# Tuning a minibinder against Cmr5

The binder covers a surface of Cmr5 made of helical stretches near both ends of the chain, together with the loop that forms its C-terminal tail. This target is the CRISPR type III-B/RAMP module-associated protein from Bacillaceae, and the binder is a helical miniprotein of 94 residues.

Target sequence: MKSLDAHYANIALQSIQELEKSDEAFKTSFGSLCHQFPSMVRLNGLRLTVAFYESKKENTAHARYLAGLKAALGVSISANDIPERGAEYRRMTEQALRASIWFKRYAEAILKCSPTSEPVREGDV

Starting binder: SLEEALRKAGYSGESLIRRVEELRKKLGDKSPEIREVIDELLEILRAEEPDAEEIAEKGAELFELVYDRGLIGEEFREFMVESNKYVTAIDKAQ

Structure prediction before any mutation:
Amino acid sequence: MKSLDAHYANIALQSIQELEKSDEAFKTSFGSLCHQFPSMVRLNGLRLTVAFYESKKENTAHARYLAGLKAALGVSISANDIPERGAEYRRMTEQALRASIWFKRYAEAILKCSPTSEPVREGDV
Amino acid sequence: SLEEALRKAGYSGESLIRRVEELRKKLGDKSPEIREVIDELLEILRAEEPDAEEIAEKGAELFELVYDRGLIGEEFREFMVESNKYVTAIDKAQ
């Protein structure tokens, strides 16, 4: 109910923390998707990106990412339900990108998944 | 009561307050913005009936400041785990 960023942050945090005890291969896949999703949206648009993620089998990192994103946006985010164009499509795309930033931040900070092959730097606290 | 239910389930606002106080000791002199957000979080946690949404919001503000400064480590991760447990327990008990 407060800011949209606080809401996105809370949902992304819950999604990432549920994965903390998952095996390392799954966490690595999920973290990689967190870093890739915003770039894919910018290059291909939201609808095609979601369609690509939906094409994957259930219980994959792609399915888990979409589930988290749907929870954050509070609406269906199936490719078939995404507006084809116009103001609603642009607003949904902006919201998805804003939410995806929190998934990236928490993937880096909590799962220690870097967008490069370099180790994540460990802070003081 | 809510306090009794949370205590029986092993969730304590006092434990979370102590964690935030330790974070304040380590982070408070590094940034006035971090110190201010920590003090606001402590005020929220020390309220007679702490609000789960306010805790989550202030926690996200604190995370952003600490993350942007490259300061995230294990103590902060433990705080985030315990904060989320407490928020969840408050929502469930209500």

All structures and binding effects described here are predicted by computation, not measured in a laboratory. Each round makes one replacement in the baseline, meaning the best binder so far, and is judged against it.

## Round 1: Lys26Asn

Lys26, in the binder's first helix, rests against the target's last residue, Val125. The calculation strongly disfavors asparagine, so lysine stays.

Asn26 makes no lasting contact, and binder residues Leu27, Lys30 and Leu71 also lose interactions with the tail. The long lysine side chain may help hold that tail in place.

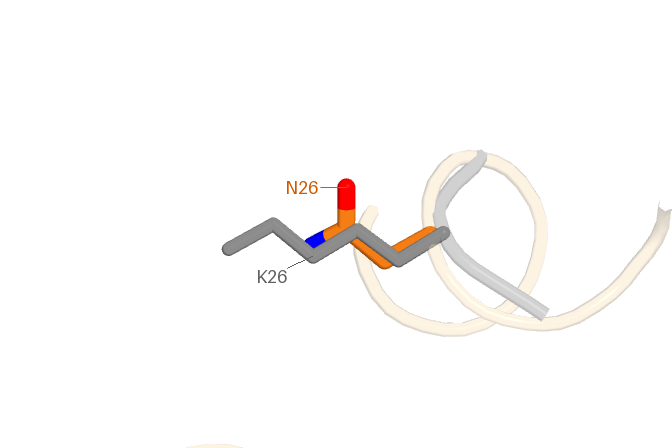
Lys26Asn, with the old side chain in gray and the new in orange; target residues, blue in the close-ups, are too distant to appear here. Only one of the repeated predictions is pictured each time, with dashes for its possible hydrogen bonds; the text counts only contacts that most of the models share.

## Round 2: Phe63Asp

Phe63, in binder helix 3, nestles among the target's Trp102, Arg105, Tyr106 and Ala109. With aspartate the predicted effect is strongly negative, and the baseline stands.

The binder can no longer be placed reliably on the target. A small, charged group is probably a poor substitute for a ring in this largely hydrophobic patch, even with an arginine nearby.

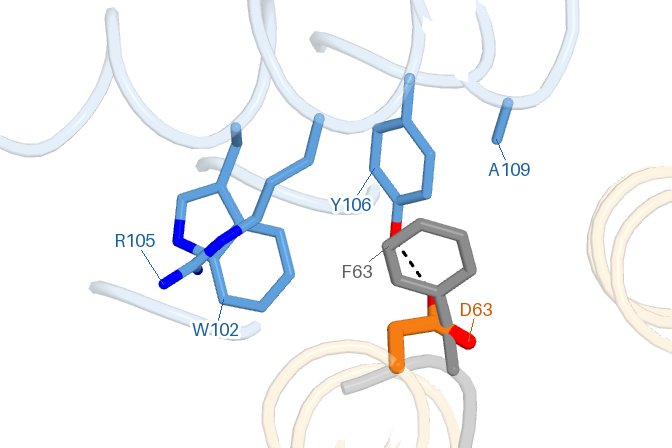
Phe63Asp with target residues Trp102, Arg105, Tyr106 and Ala109.

## Round 3: Val81Ile

Val81, in binder helix 4, only grazes the target's Gln17 and Glu20. Isoleucine is favored by the calculation and enters the baseline.

Ile81 sits against Gln17, and the binder's Asn84 gains contact with target Leu13. The extra carbon plausibly closes a gap between the helices.

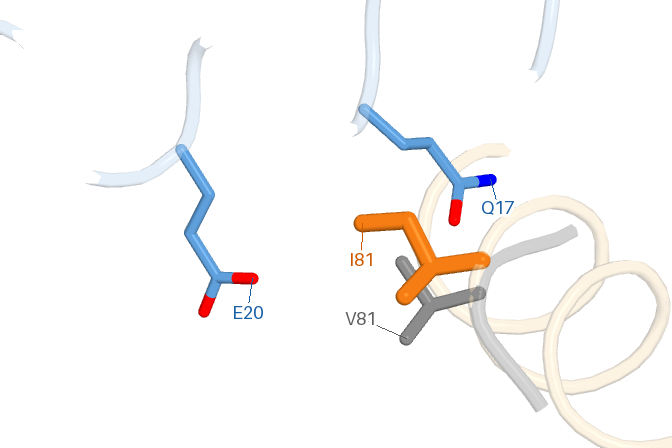
Val81Ile beside the target's Gln17 and Glu20.

## Round 4: Leu71His

In a binder loop, Leu71 forms backbone hydrogen bonds with the target's Asp124 and Val125. Histidine leaves the prediction essentially unchanged and is not adopted.

His71 keeps both bonds and adds a hydrogen bond and close contact with Asp124. New polar interactions often just repay the cost of displacing water, which may be the case here.

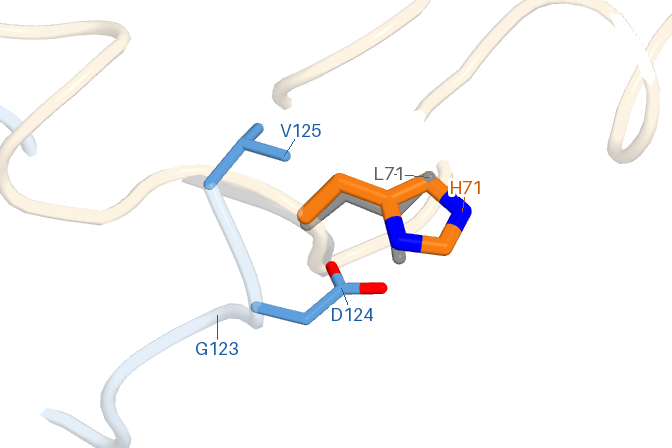
Leu71His with target residues Gly123, Asp124 and Val125.

## Round 5: Ala60Tyr

Ala60, in binder helix 3, touches the target's Met1. Tyrosine has a large negative predicted effect, so alanine remains.

Tyr60 reaches target Ala6, Ala9 and Asn10, hydrogen bonding to the last, but gives up Met1. Despite its additional partners, the ring may be too bulky for this site.

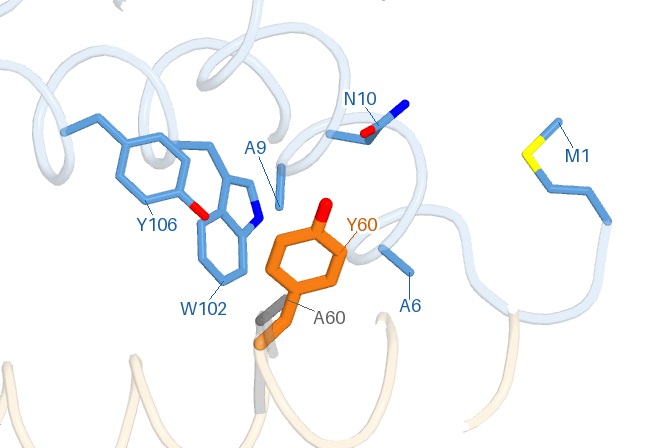
Ala60Tyr among the target's Met1, Ala6, Ala9, Asn10, Trp102 and Tyr106.

## Round 6: Val66Tyr

Val66, also in helix 3, makes only marginal contact with target Val125. The replacement is heavily disfavored by the calculation and is dropped.

Tyr66 finds no stable partner, the binder sits differently, and its Lys26, Leu27 and Lys30 lose their hold on the tail. The larger ring likely disturbs the space that receives Val125.

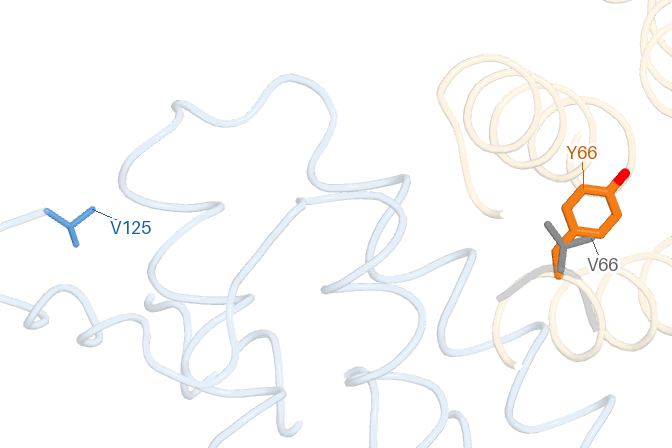
Val66Tyr near the target's Val125.

## Round 7: Met80Leu

Met80, in binder helix 4, lies against the target's Tyr106 and Ile110, and its backbone hydrogen bonds to Gln17. The predicted effect of leucine is positive, and it joins Ile81 in the baseline.

Leu80 retains both hydrophobic contacts, though the hydrogen bond disappears. Being less flexible than methionine, leucine may fill the same site at a lower cost in lost motion.

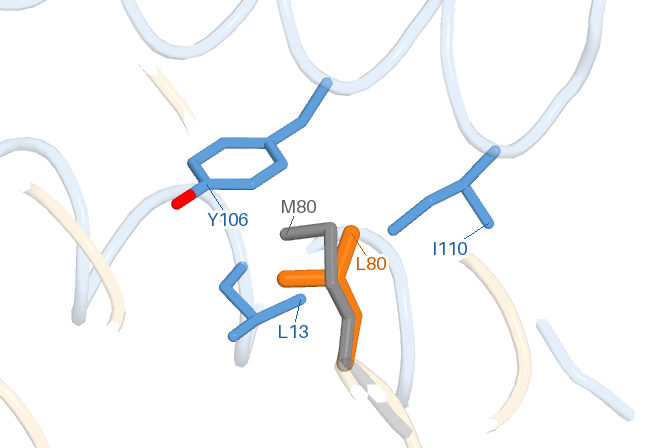
Met80Leu with target residues Leu13, Tyr106 and Ile110.

## Round 8: Ala60Tyr

In the updated baseline, the binder's Ala60 still meets target Met1. Tyrosine is again strongly disfavored by the calculation and is discarded.

This time the ring contacts target Asp5, Ala6, Ala9 and Trp102, while binder positions 60, 61 and 64 all lose Met1. Two different placements with the same outcome suggest that size is the problem.

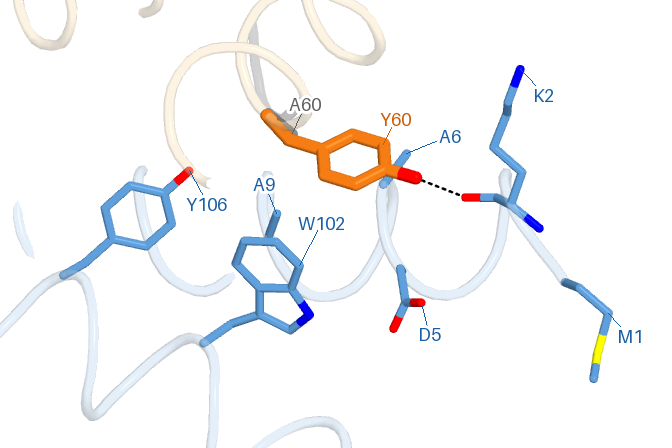
Ala60Tyr with target residues including Met1, Asp5, Ala6, Ala9 and Trp102.

## Round 9: Tyr67Glu

Tyr67, in binder helix 3, lies along the target's Arg105 and Glu108 and hydrogen bonds to the latter. Glutamate gives a sharply negative predicted effect, so tyrosine is kept.

Glu67 forms a salt bridge with Arg105 but loses Glu108. A few contacts appear elsewhere, while the binder's Lys30 and Leu71 lose their bonds to target Asp124. The new ion pair probably cannot make up for removing the ring and placing a negative charge near Glu108.

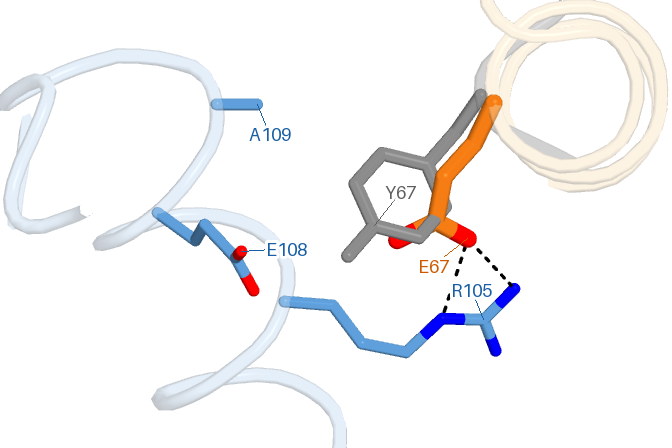
Tyr67Glu beside the target's Arg105, Glu108 and Ala109.

## Round 10: Gly73Leu

Gly73, in the binder loop, shares a backbone hydrogen bond with target Val125. The calculation disfavors leucine by a wide margin, leaving the baseline as it is.

That bond vanishes, along with the tail contacts of binder Lys26, Leu27 and Lys30. Glycine may permit a backbone shape, or a close approach of the tail, that leucine prevents.

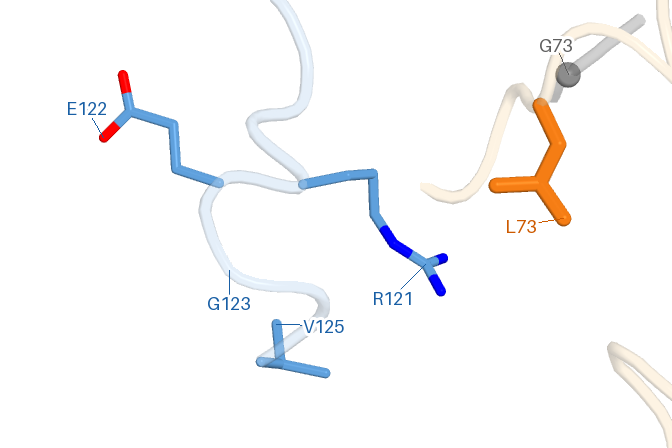
Gly73Leu with target residues Arg121, Glu122, Gly123 and Val125.

## Round 11: Asn84Ala

Asn84, in binder helix 4, leans on the target's Leu13 and Gln17. The calculation favors alanine, which is carried forward.

Ala84 keeps both contacts and adds a hydrogen bond from its backbone to target Gln14. The binder's Arg77 and Ile81 now rest against target Ile110, and its Ala56 reaches Asn10. A small, helix-friendly side chain seems to let the surfaces settle together.

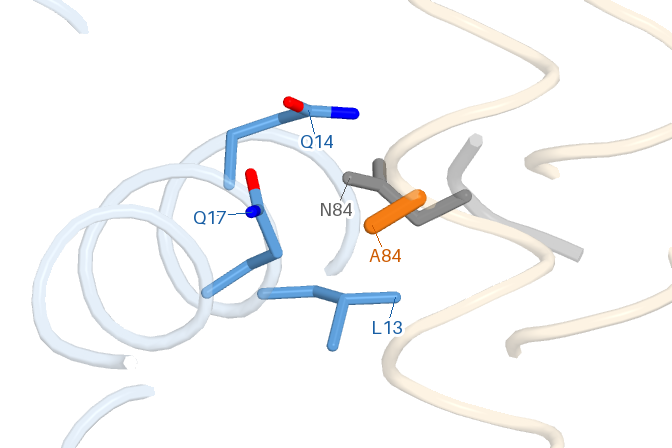
Asn84Ala with the target's Leu13, Gln14 and Gln17.

## Round 12: Leu71His

The binder's Leu71 now has a backbone hydrogen bond to target Val125 alone. The predicted effect of histidine is again about neutral, and leucine stays.

His71 keeps that bond and engages Asp124 as it did in round 4. These added contacts bring no clear computed gain on either baseline.

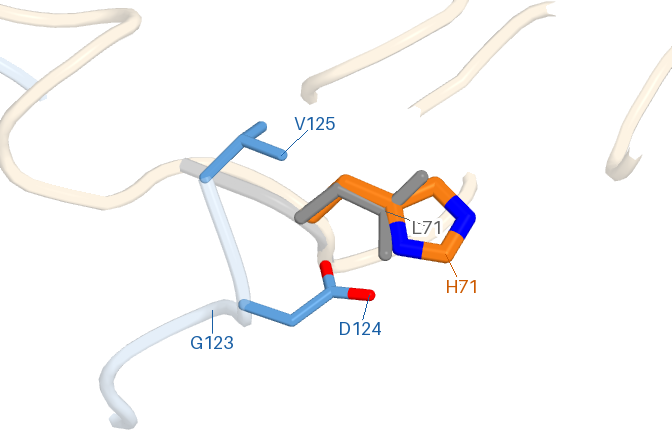
Leu71His alongside the target's Gly123, Asp124 and Val125.

## Round 13: Val87Ile

Val87, in binder helix 4, just brushes the target's Asn10 and Gln14. The calculation shows no real preference, so valine is retained.

Ile87 is just as loosely engaged. Unlike at position 81, the extra carbon gains no firm contact, which likely explains the flat result.

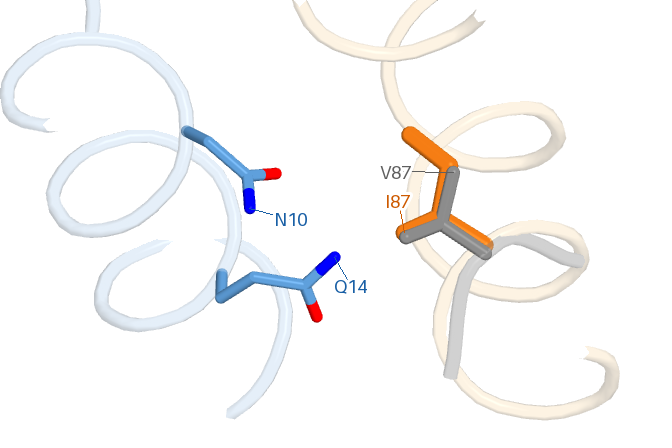
Val87Ile near target residues Asn10 and Gln14.

## Round 14: Leu71Met

Leu71 links the binder loop to target Val125 through the backbone. Methionine makes little predicted difference and is not taken up.

Met71 preserves the same bond. With leucine, histidine and methionine faring alike, this position appears to contribute mainly through its main chain.

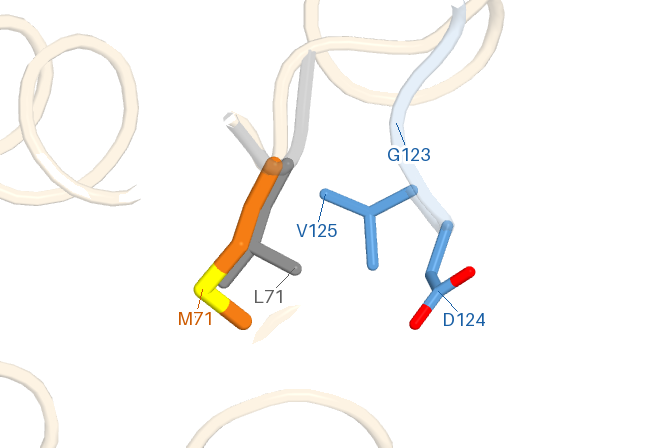
Leu71Met with the target's Gly123, Asp124 and Val125.

## Round 15: Phe76Ile

Phe76, early in binder helix 4, presses against target Val125 and shares a backbone hydrogen bond with it. For isoleucine the predicted effect is negative, and phenylalanine remains.

Ile76 holds neither interaction. The binder's Lys26 and Leu71 also lose Val125, and its Phe63 loses Trp102, although Arg77 gains a hydrogen bond to the backbone of target Ile110. The aromatic ring probably shapes the seat for the tail better than a smaller, branched side chain.

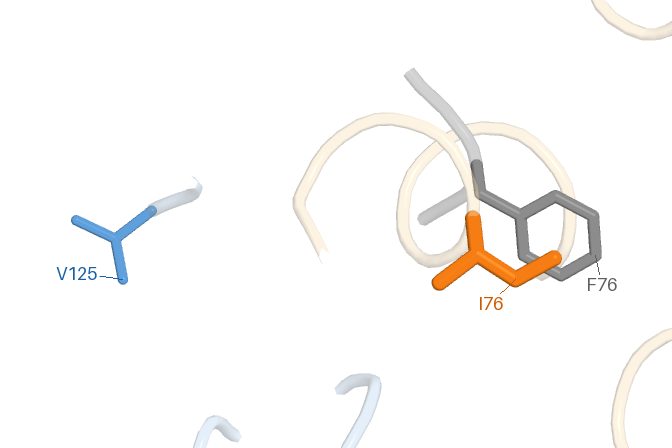
Phe76Ile beside target Val125.

## Round 16: Ile72Thr

Ile72, in the binder loop, touches the target's Ala109 and pairs its backbone with that of Gly123. Threonine is strongly disfavored by the calculation and is set aside.

Thr72 has no persistent contact, and the binder moves, losing interactions with target Met1, Ala6 and Asp124. Isoleucine's hydrophobic bulk may anchor the loop where the target's helix gives way to its tail.

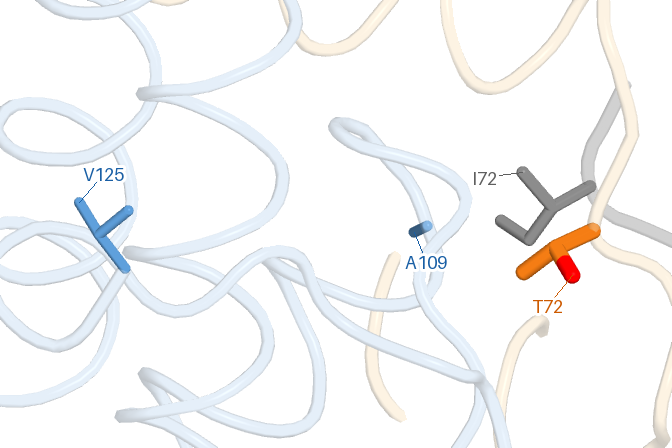
Ile72Thr with target residues Ala109 and Val125.

## The final design

The best design carries Met80Leu + Val81Ile + Asn84Ala. The calculation strongly favors it over the start, and its interface is modelled with confidence.

Final binder: SLEEALRKAGYSGESLIRRVEELRKKLGDKSPEIREVIDELLEILRAEEPDAEEIAEKGAELFELVYDRGLIGEEFREFLIESAKYVTAIDKAQ

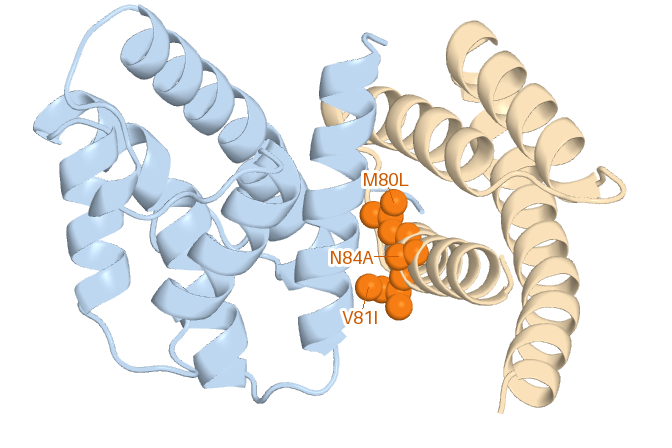
The whole complex, with the target in pale blue, the binder in pale orange and the side chains of Met80Leu + Val81Ile + Asn84Ala as orange spheres.

## What Cmr5 wants from a binder

On binder helix 4, the predictions favor well-fitted nonpolar side chains: Leu80 against target Tyr106 and Ile110, Ile81 against Gln17 and Ile110, and a small Ala84 against Leu13 and Gln17. On helix 3, they favor aromatic Phe63 and Tyr67 over the target stretch from Trp102 to Ala109, with a small Ala60 beside Met1.

They also favor an intact cradle for the target's tail. The binder's Lys26 and Phe76 flank Val125, while the loop supplies backbone hydrogen bonds and fares best with hydrophobic Ile72 and with Gly73. Salt bridges, such as those from binder Lys30 to Asp124 and from binder Glu64 to Arg105, complete the modelled interface, though none is tested directly.

The changes to avoid, by these predictions, are acidic residues at binder positions 63 and 67, added bulk at 60, 66 and 73, and smaller side chains at 26, 72 and 76. Positions 71 and 87 tolerate the replacements tried without gaining from them. Overall, predicted binding rewards a close fit more than an extra hydrogen bond or salt bridge.